A surface made of β-strands and short loops, with acidic and basic side chains scattered among tyrosines and threonines, poses a mixed chemical problem. A binder must displace water from polar groups, replace the hydrogen bonds that are lost, and find nonpolar contact between the charges. The surface considered here belongs to LptC, the periplasmic protein of the lipopolysaccharide export ABC transporter, from a Poribacteria bacterium, and the binder is a nanobody. All structures and effects on binding described below come from computation, and none has been measured.

The target sequence, which may cover only one domain, is: MLTFWNNTCLVFFMSLCLVVIGCEREEENQPAEPTPTQQLETFSMQHRKAGILKWTLVGDTSTTVGDSPQERGNKVVIQNPKVQIFEEGKVSLTLTAKTGKFFSTGPERENLFLYGEVVGVNEKGSLYTEELQWKNKDGTLYSPTEVKIVRGDSTWYGTEMVANPNLETVKMSKNQFKLYPKDEETNE

The starting nanobody is: QVQLVESGGGLVQAGGSLRLSCAASGRTSSISVMGWFRQAQGKEREFVATIARRFGVKYYTNSVKGRFTISRDDATNTVYLQMNSLKPEDTAIYYCAASTSPRISGIEQPSKYDYWGQGTQVTVSS

Computed backbone of the complex, before any changes:
């Protein structure tokens, strides 16, 4: 004896009501690849030593990148960075680039890397290169690439530059030329 | 992708001159340095000269300084090696090479260079 006539009528009701609602419409199974969210906000930071402002950095966008085996240390990647280095409360050098990278931890901690059409300007001249690094421990600028320096009517080209932030002391490999750190005036 | 095509090799008497050319094509805007290596029979490929793109800083191996001159023509994406006062020791296959990295470290090492030409033979007779 088939119990509950049960099955035919009930199944019909249940099937029509429940199945038709088709909860599977959900989502249309959108790919699990979300479009990357642009992390846009003006990024800024500053560095102080013993309460004295040493430099500021601002940029258009930033991305935080964590420690990895390929590149140790936490870092921030900045688009279109502008850096101002201060001496005695005044801007000593202004730097711009396409990309910046600042390390908060790891072997490069507190070092700043600038890439792409790097330009440095102060009252005495300008600096052009493809990569510029701030070596925080030494308080020096380093470029592993070609460098052009312009002061007054003089232009110098070289590579692998080491310099002070104010550009008064500059050393370069290859094609090192005379510079005027203090003698741009009439010392001749 | 970048393609490099060398030309200008040949046979020349000691004391003579040759000019090599390397024409770059493809995505040449990514090139930061271009230069020349050479490989003599039974030896490893060795650095000859390189020119950096942005400001034209030049590098030479010591044995060619004063005899060879590297130059470039940006309009044609071509690099030249003018070789003067040629010696039998300059006999080799000369390869054009290019790197996308603007860093100068390692410019004498073949491993720095991403693109290579097929090579052109230079033979200097006694």
């Amino acid at each position: 004896m088939l119990t509950f006539w049960n099955n035919t009528c009930l199944v019909f009701f249940m099937s029509l009501c429940l199945v038709v609602i088709g909860c599977e419409r959900e989502e249309e199974n959108q790919p699990a690849e979300p479009t990357p969210t642009q992390q846009l906000e003006t990024f800024s930071m500053q560095h102080r030593k013993a309460g004295i402002l040493k430099w500021t950095l601002v940029g258009d966008t930033s991305t935080t990148v964590g420690d990895s085996p390929q590149e140790r240390g936490n870092k921030v990647v900045i688009q279109n960075p502008k850096v101002q280095i201060f001496e005695e409360g005044k801007v000593s050098l202004t730097l711009t680039a396409k990309t910046g990278k600042f390390f908060s931890t790891g072997p490069e901690r507190e070092n700043l890397f600038l890439y792409g059409e790097v330009v440095g300007v102060n009252e005495k001249g300008s600096l052009y290169t493809e990569e510029l690094q701030w070596k925080n421990k030494d308080g020096t600028l380093y470029s592993p690439t070609e460098v052009k320096i312009v002061r007054g009517d003089s232009t110098w080209y070289g590579t692998e530059m080491v310099a002070n932030p104010n550009l008064e002391t500059v050393k370069m490999s290859k094609n090192q030329f005379k510079l005027y750190p203090k003698d741009e005036e009439t010392n001749e | 992708q970048v393609q490099l095509v060398e030309s200008g090799g040949g046979l020349v008497q000691a004391g003579g001159s040759l000019r090599l050319s390397c024409a770059a094509s493809g995505r040449t805007s990514s090139i930061s340095v271009m230069g020349w290596f050479r490989q003599a029979q039974g030896k490893e490929r060795e650095f000859v000269a390189t020119i950096a793109r942005r400001f034209g800083v030049k590098y030479y191996t010591n044995s060619v300084k004063g005899r060879f001159t590297i130059s470039r023509d940006d309009a044609t994406n071509t690099v030249y090696l003018q070789m003067n006062s040629l010696k039998p020791e300059d006999t080799a296959i000369y390869y054009c090479a290019a790197s996308t990295s603007p860093r100068i470290s390692g410019i004498e090492q073949p491993s720095k260079y991403d693109y290579w030409g097929q090579g052109t033979q230079v033979t200097v007779s006694s």

Numbering runs sequentially along each chain and follows no antibody scheme. Every target residue discussed is numbered 128 or higher, beyond the end of the binder.

In the starting model, binder residues R54 to V57 of CDR2 form hydrogen bonds involving backbone with target E146. R54 also makes a salt bridge with target E130, and F55 lies against target Y128, E146, V147, K148 and Y157. In CDR3, R103 pairs with target E131, while I104 shares a backbone hydrogen bond with target P144. Each candidate is built from, and compared with, the best design so far, called the working design.

The first candidate combines A to P at position 52 with V to F at position 57, and its predicted affinity falls sharply. Both new residues still touch target E146, but F57 trades contact with T159 for Y157 and loses its hydrogen bond to E146. The binder shifts, and R54 and F55 lose theirs too. A constrained proline, a bulky ring, or both may distort CDR2.

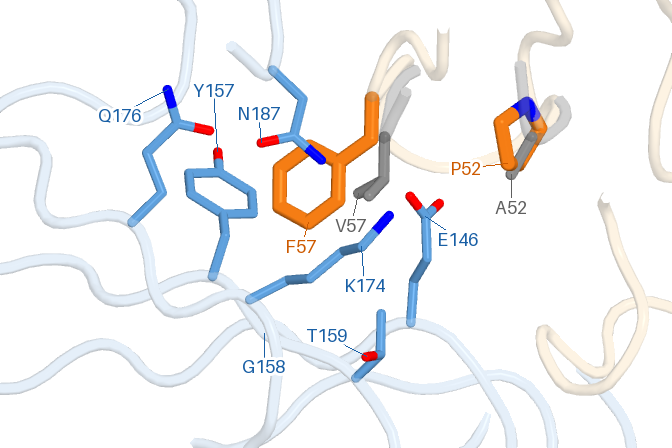
A to P at position 52 and V to F at position 57 near target E146, Y157 and T159, with old side chains in gray, new ones in orange and target residues in blue. Dashes in these pictures mark polar contacts in a single prediction; the text goes by what most predictions agree on, which may be fewer bonds.

Pairing R to N at position 54 with F to K at position 55 gives a large predicted loss of affinity. No reliable binding mode emerges, so the new contacts are unknown. The pair removes the charge that met target E130 and puts a cation where a ring lay beside target K148, either of which could be costly.

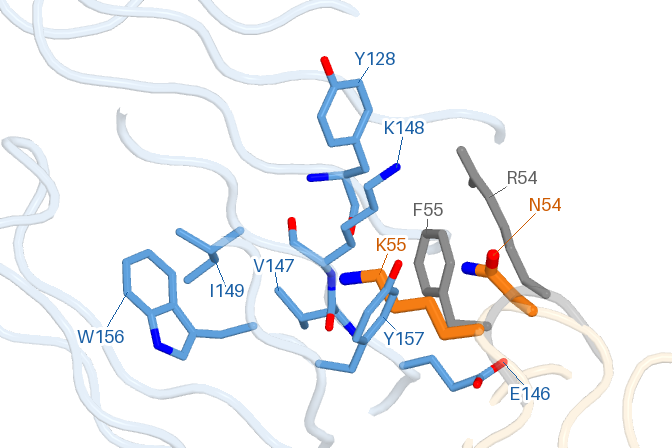
R to N at position 54 and F to K at position 55, laid onto the earlier design's pose, with target Y128, E146, K148 and Y157.

In the model, S to P at position 105 makes the binder hold the target more tightly. The serine only grazed target E160, whereas the proline rests against both P144 and E160. Its ring supplies nonpolar surface and may also steady CDR3 next to the backbone hydrogen bond of I104. P105 enters the working design.

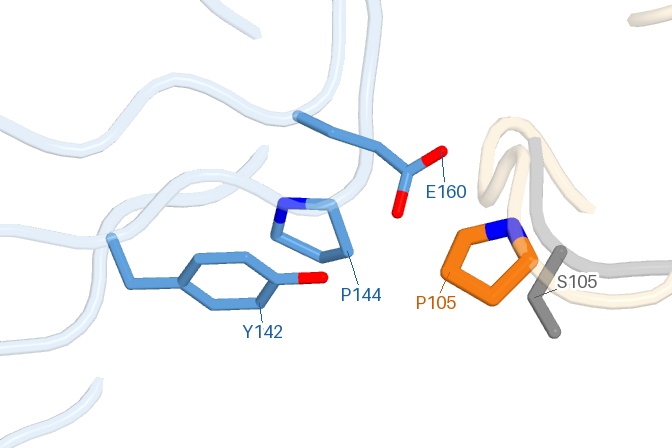
S to P at position 105 beside target Y142, P144 and E160.

Assessed computationally, F to E at position 55 with K to R at position 58 looks like a severe downgrade. The complex cannot be placed with confidence. Exchanging K58, which only brushed target F177, preserves its charge. The likelier cause is a carboxylate replacing the ring next to target E146, although the substitutions are not tested apart.

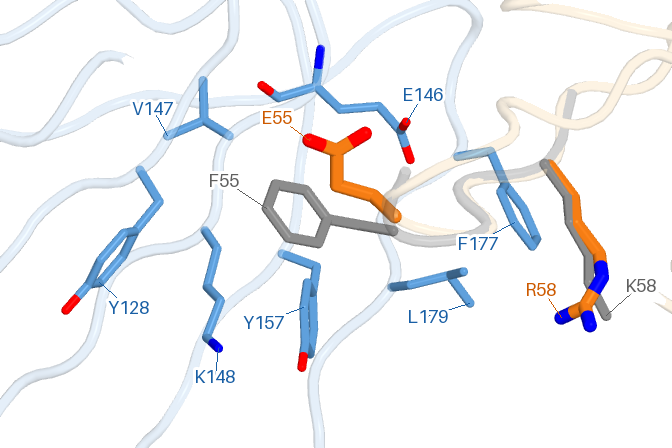
F to E at position 55 and K to R at position 58, laid onto the earlier design's pose, with target E146, K148, Y157 and F177.

For A to G at position 52 with K to R at position 112, the predicted result is an improvement. Glycine retains little of alanine's contact with target E146, but neighboring R53 gains a backbone hydrogen bond to that residue. Neither side chain at position 112 engages the target steadily. Removing the methyl group may let CDR2 settle closer, though the credit belongs to the pair, and both are carried forward.

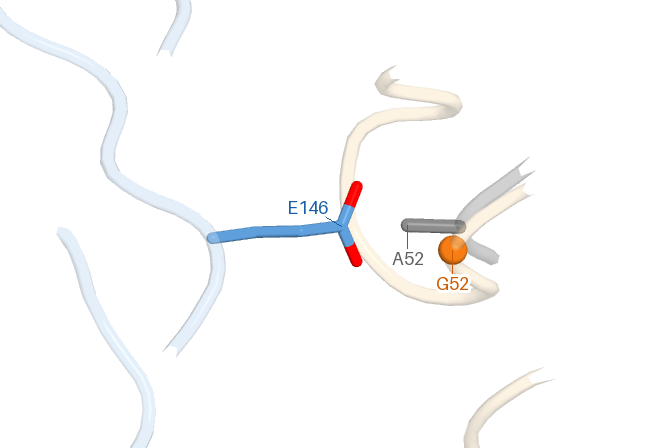
A to G at position 52 beside target E146.

With P to D at position 105, computed affinity drops steeply. Aspartate scarcely reaches target P144 and E160, against which the proline packed. The ring's contact and rigidity are gone, and a negative charge near E160 probably adds to the penalty.

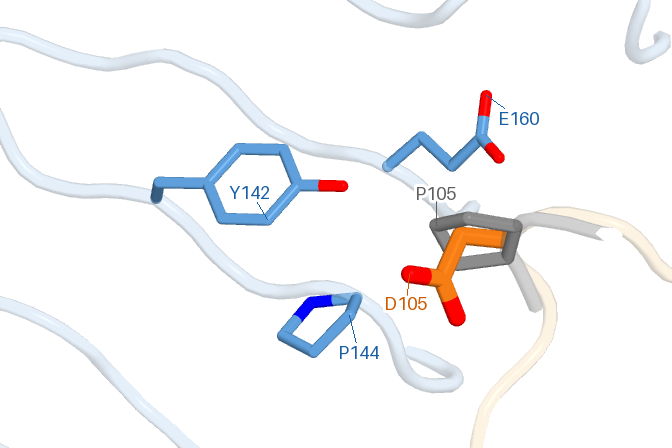
P to D at position 105 beside target Y142, P144 and E160.

The substitution of F to L at position 55 brings a large loss in predicted affinity. Leucine keeps the hydrogen bond to target E146 and the packing on E146, V147, K148 and Y157, but no longer reaches Y128. Binder R53 also loses its hydrogen bond, and V57 its contact with target G158. Since this substitution is made alone, it suggests that hydrophobicity is insufficient here: the broad, flat ring seems both to span the patch and to seat the surrounding loop.

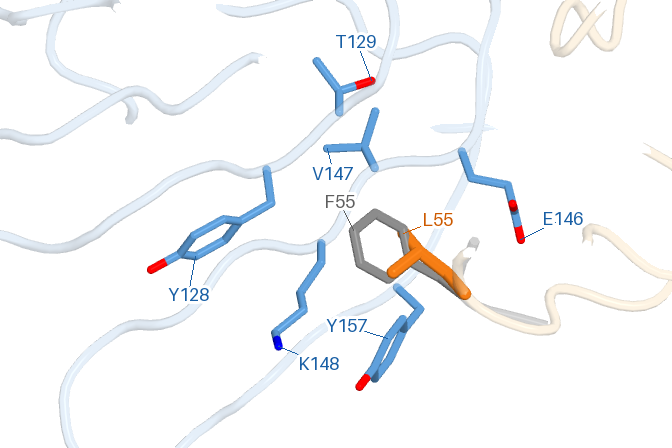
F to L at position 55 among target Y128, E146, V147, K148 and Y157.

Combining F to L at position 55 with G to A at position 56 leaves the modelled binder much less adherent. Leucine again misses target Y128. A56 preserves glycine's hydrogen bond to E146, while R54 loses its own. Leucine alone already carries a large penalty, so the effect of alanine cannot be resolved.

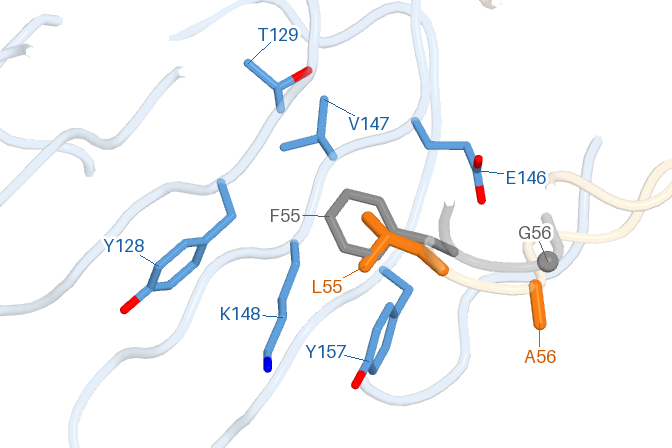
F to L at position 55 and G to A at position 56 near target Y128, E146 and Y157.

In silico, F to V at position 55 with V to A at position 57 appears far weaker than the working design. No dependable arrangement of the complex is found. Both side chains shrink, which would be expected to strip away packing across the target from Y128 to T159.

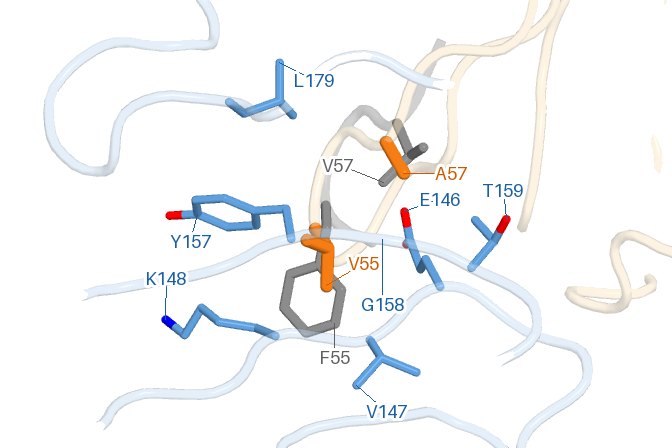
F to V at position 55 and V to A at position 57 near target E146, K148, Y157 and T159.

The prediction for F to L at position 55 with R to S at position 103 is a major setback. The losses seen with leucine alone recur, and the binder shifts. Serine gives up the salt bridge with target E131 and only skims P144 and T145. The bridge is plausibly useful, but the leucine obscures its value.

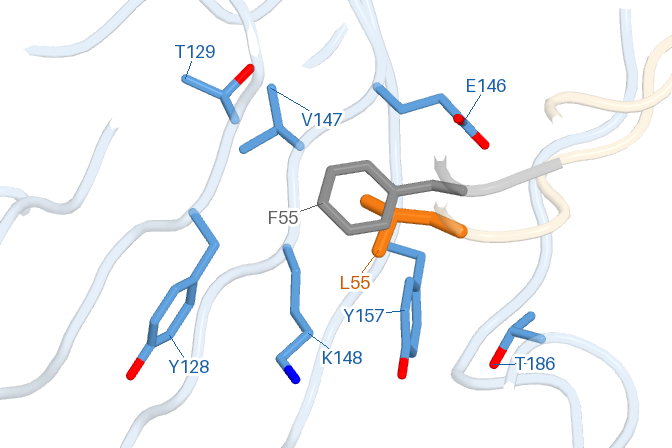
F to L at position 55 among target Y128, E146, K148 and Y157.

For R to Y at position 53, predicted affinity stays about level. Tyrosine makes the same backbone hydrogen bond to target E146 as arginine, which suggests that the side chain matters little. The pose moves and binder Y59 gains packing on target T159, without net benefit, so R53 remains.

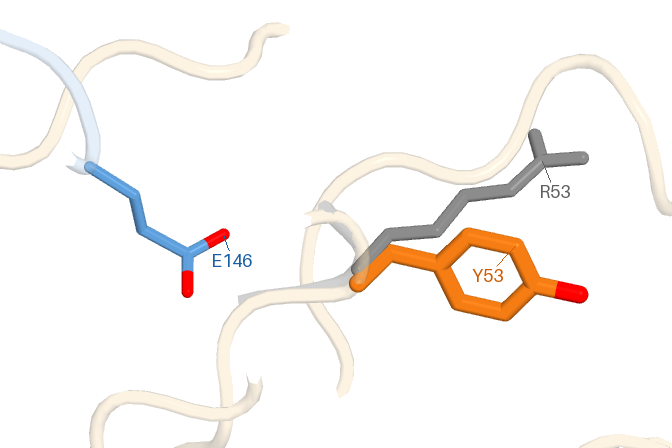
R to Y at position 53 beside target E146.

Joining F to I at position 55 with Y to S at position 59 leads to a heavy computed loss. Like leucine, isoleucine retains most of the ring's partners but not target Y128. Serine largely loses the contact that tyrosine makes with target N175 in the current model, and R54 loses its hydrogen bond to E146. The result is consistent with a need for the ring at position 55, though both substitutions may contribute.

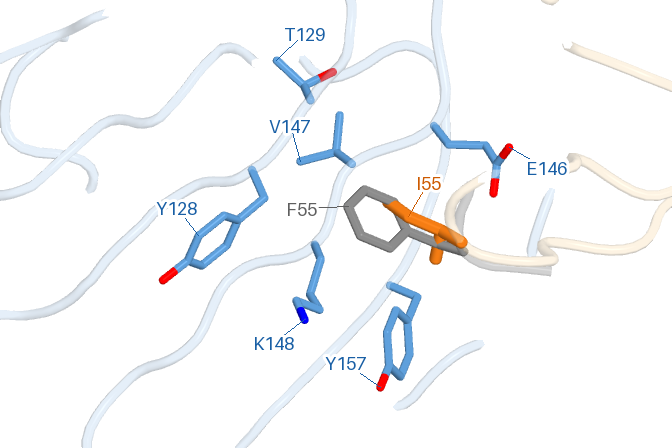
F to I at position 55 among target Y128, E146, V147, K148 and Y157.

P to G at position 105 is predicted to loosen the binder's hold. Glycine loses target P144 and keeps only slight contact with E160, and a new hydrogen bond from binder Y59 to target T159 does not compensate. The decline is milder than with aspartate, as expected if both forfeit the ring but only aspartate adds an unfavorable charge.

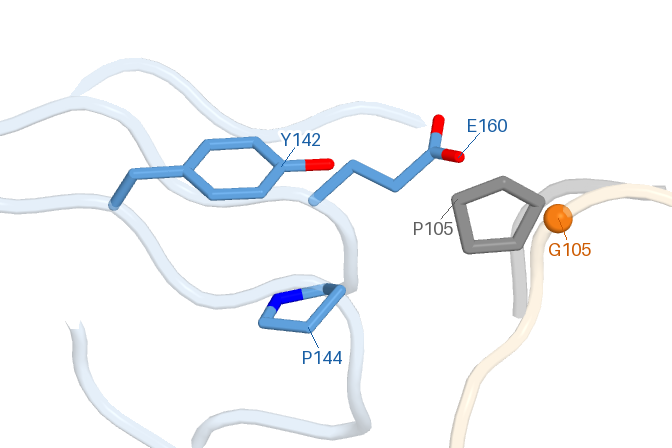
P to G at position 105 beside target Y142, P144 and E160.

By calculation, V to I at position 57 with I to W at position 104 looks like an upgrade. I57 keeps valine's contacts, including the hydrogen bond to target E146, and extends to Y157. W104 keeps the backbone bond to P144 and the packing on T145 and T159, while adding E146, E160 and K174. The broad indole probably suits the methylene groups of these long charged side chains. The separate contributions are unknown, and both substitutions join the working design.

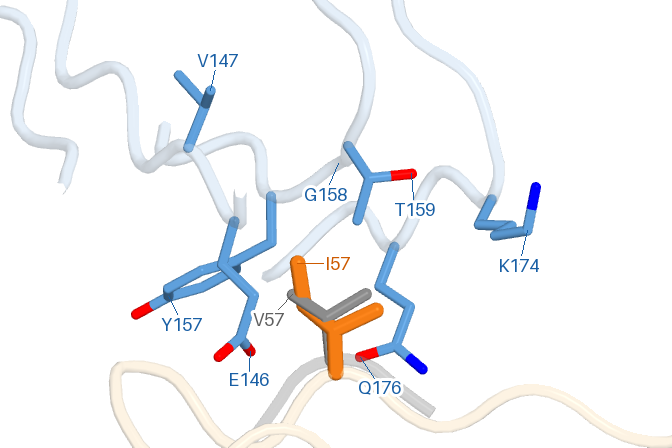
V to I at position 57 among target E146, Y157, G158 and T159.

The computed effect of I to N at position 107 is neutral. Isoleucine was only marginally in contact with target K174, and asparagine has no consistent partner. The position appears peripheral, and I107 is retained.

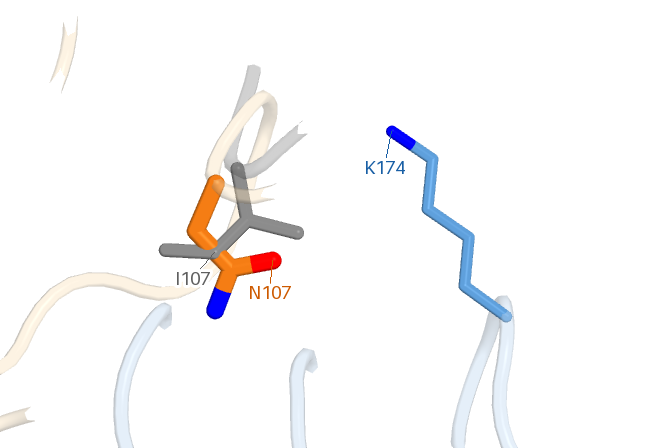
I to N at position 107 near target K174.

With R to V at position 53 and Y to D at position 59, modelled affinity is essentially unchanged. Valine preserves the backbone hydrogen bond to target E146. Aspartate packs against K174, as tyrosine did, and adds a salt bridge to it, while packing on target E130 passes from binder R54 to P102. An exposed ion pair may only repay the cost of shedding its water. Neither substitution is kept.

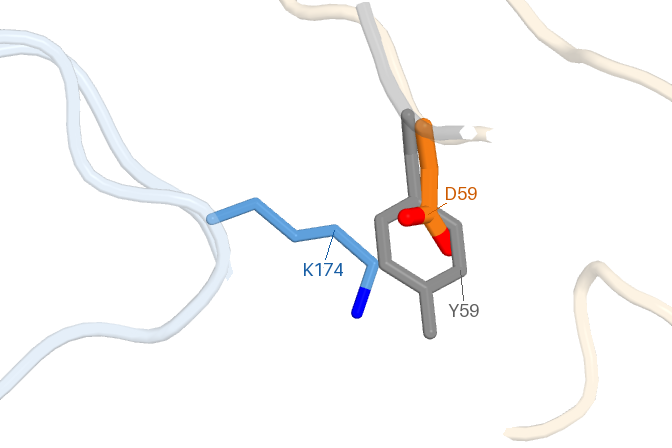
Y to D at position 59 beside target K174.

Together, F to I at position 55 and G to D at position 56 produce a large predicted loss. Isoleucine now packs only on target E146 and Y157. Aspartate loses glycine's hydrogen bond to E146 and sits close to the like charge of target E185, and R53 and I57 lose their bonds to E146 as well. Poorer packing and repulsion probably combine to unseat the loop.

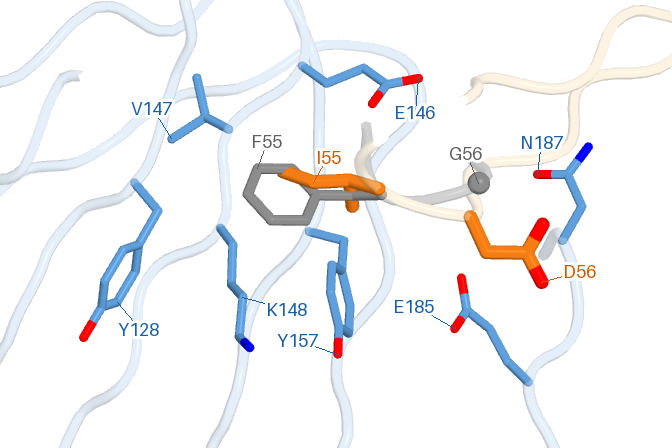
F to I at position 55 and G to D at position 56 near target Y128, E146, Y157 and E185.

The best design overall carries G52, I57, W104, P105 and R112. It is predicted to bind far better than the starting nanobody, with a confidently modelled interface.

Its sequence is: QVQLVESGGGLVQAGGSLRLSCAASGRTSSISVMGWFRQAQGKEREFVATIGRRFGIKYYTNSVKGRFTISRDDATNTVYLQMNSLKPEDTAIYYCAASTSPRWPGIEQPSRYDYWGQGTQVTVSS

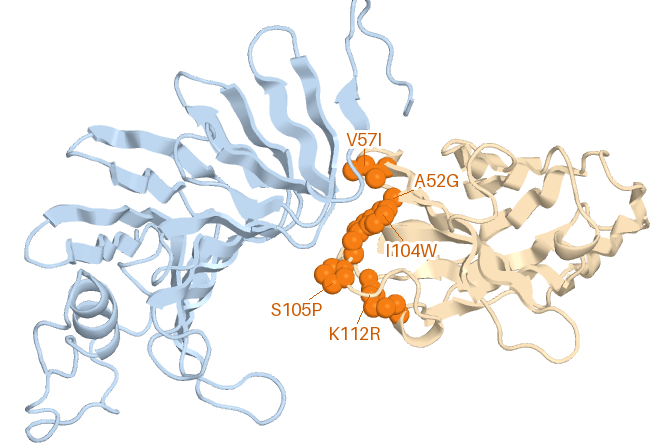
The whole final complex, with the target in pale blue, the binder in pale orange and the side chains that differ from the start as orange spheres.

The predictions favor a binder whose CDR2 residues 53 to 57 maintain backbone hydrogen bonding with target E146. Phenylalanine at position 55, reaching from target Y128 to Y157, is the clearest preference, since every candidate replacing it fares much worse. Glycine at position 52 and isoleucine at position 57 suit this loop, although each is supported only as part of a pair. In CDR3, the models favor proline at position 105 against target P144 and E160, and tryptophan at position 104, also introduced in a pair, spreading from T145 to K174. Arginines 54 and 103 complement target E130 and E131 but are never tested alone, while the side chains at positions 53, 59 and 107 appear more tolerant. The computed results argue against aliphatic or charged residues at position 55, proline at 52 combined with phenylalanine at 57, glycine at 105, and acidic side chains at 56 or 105, where target glutamates lie close by.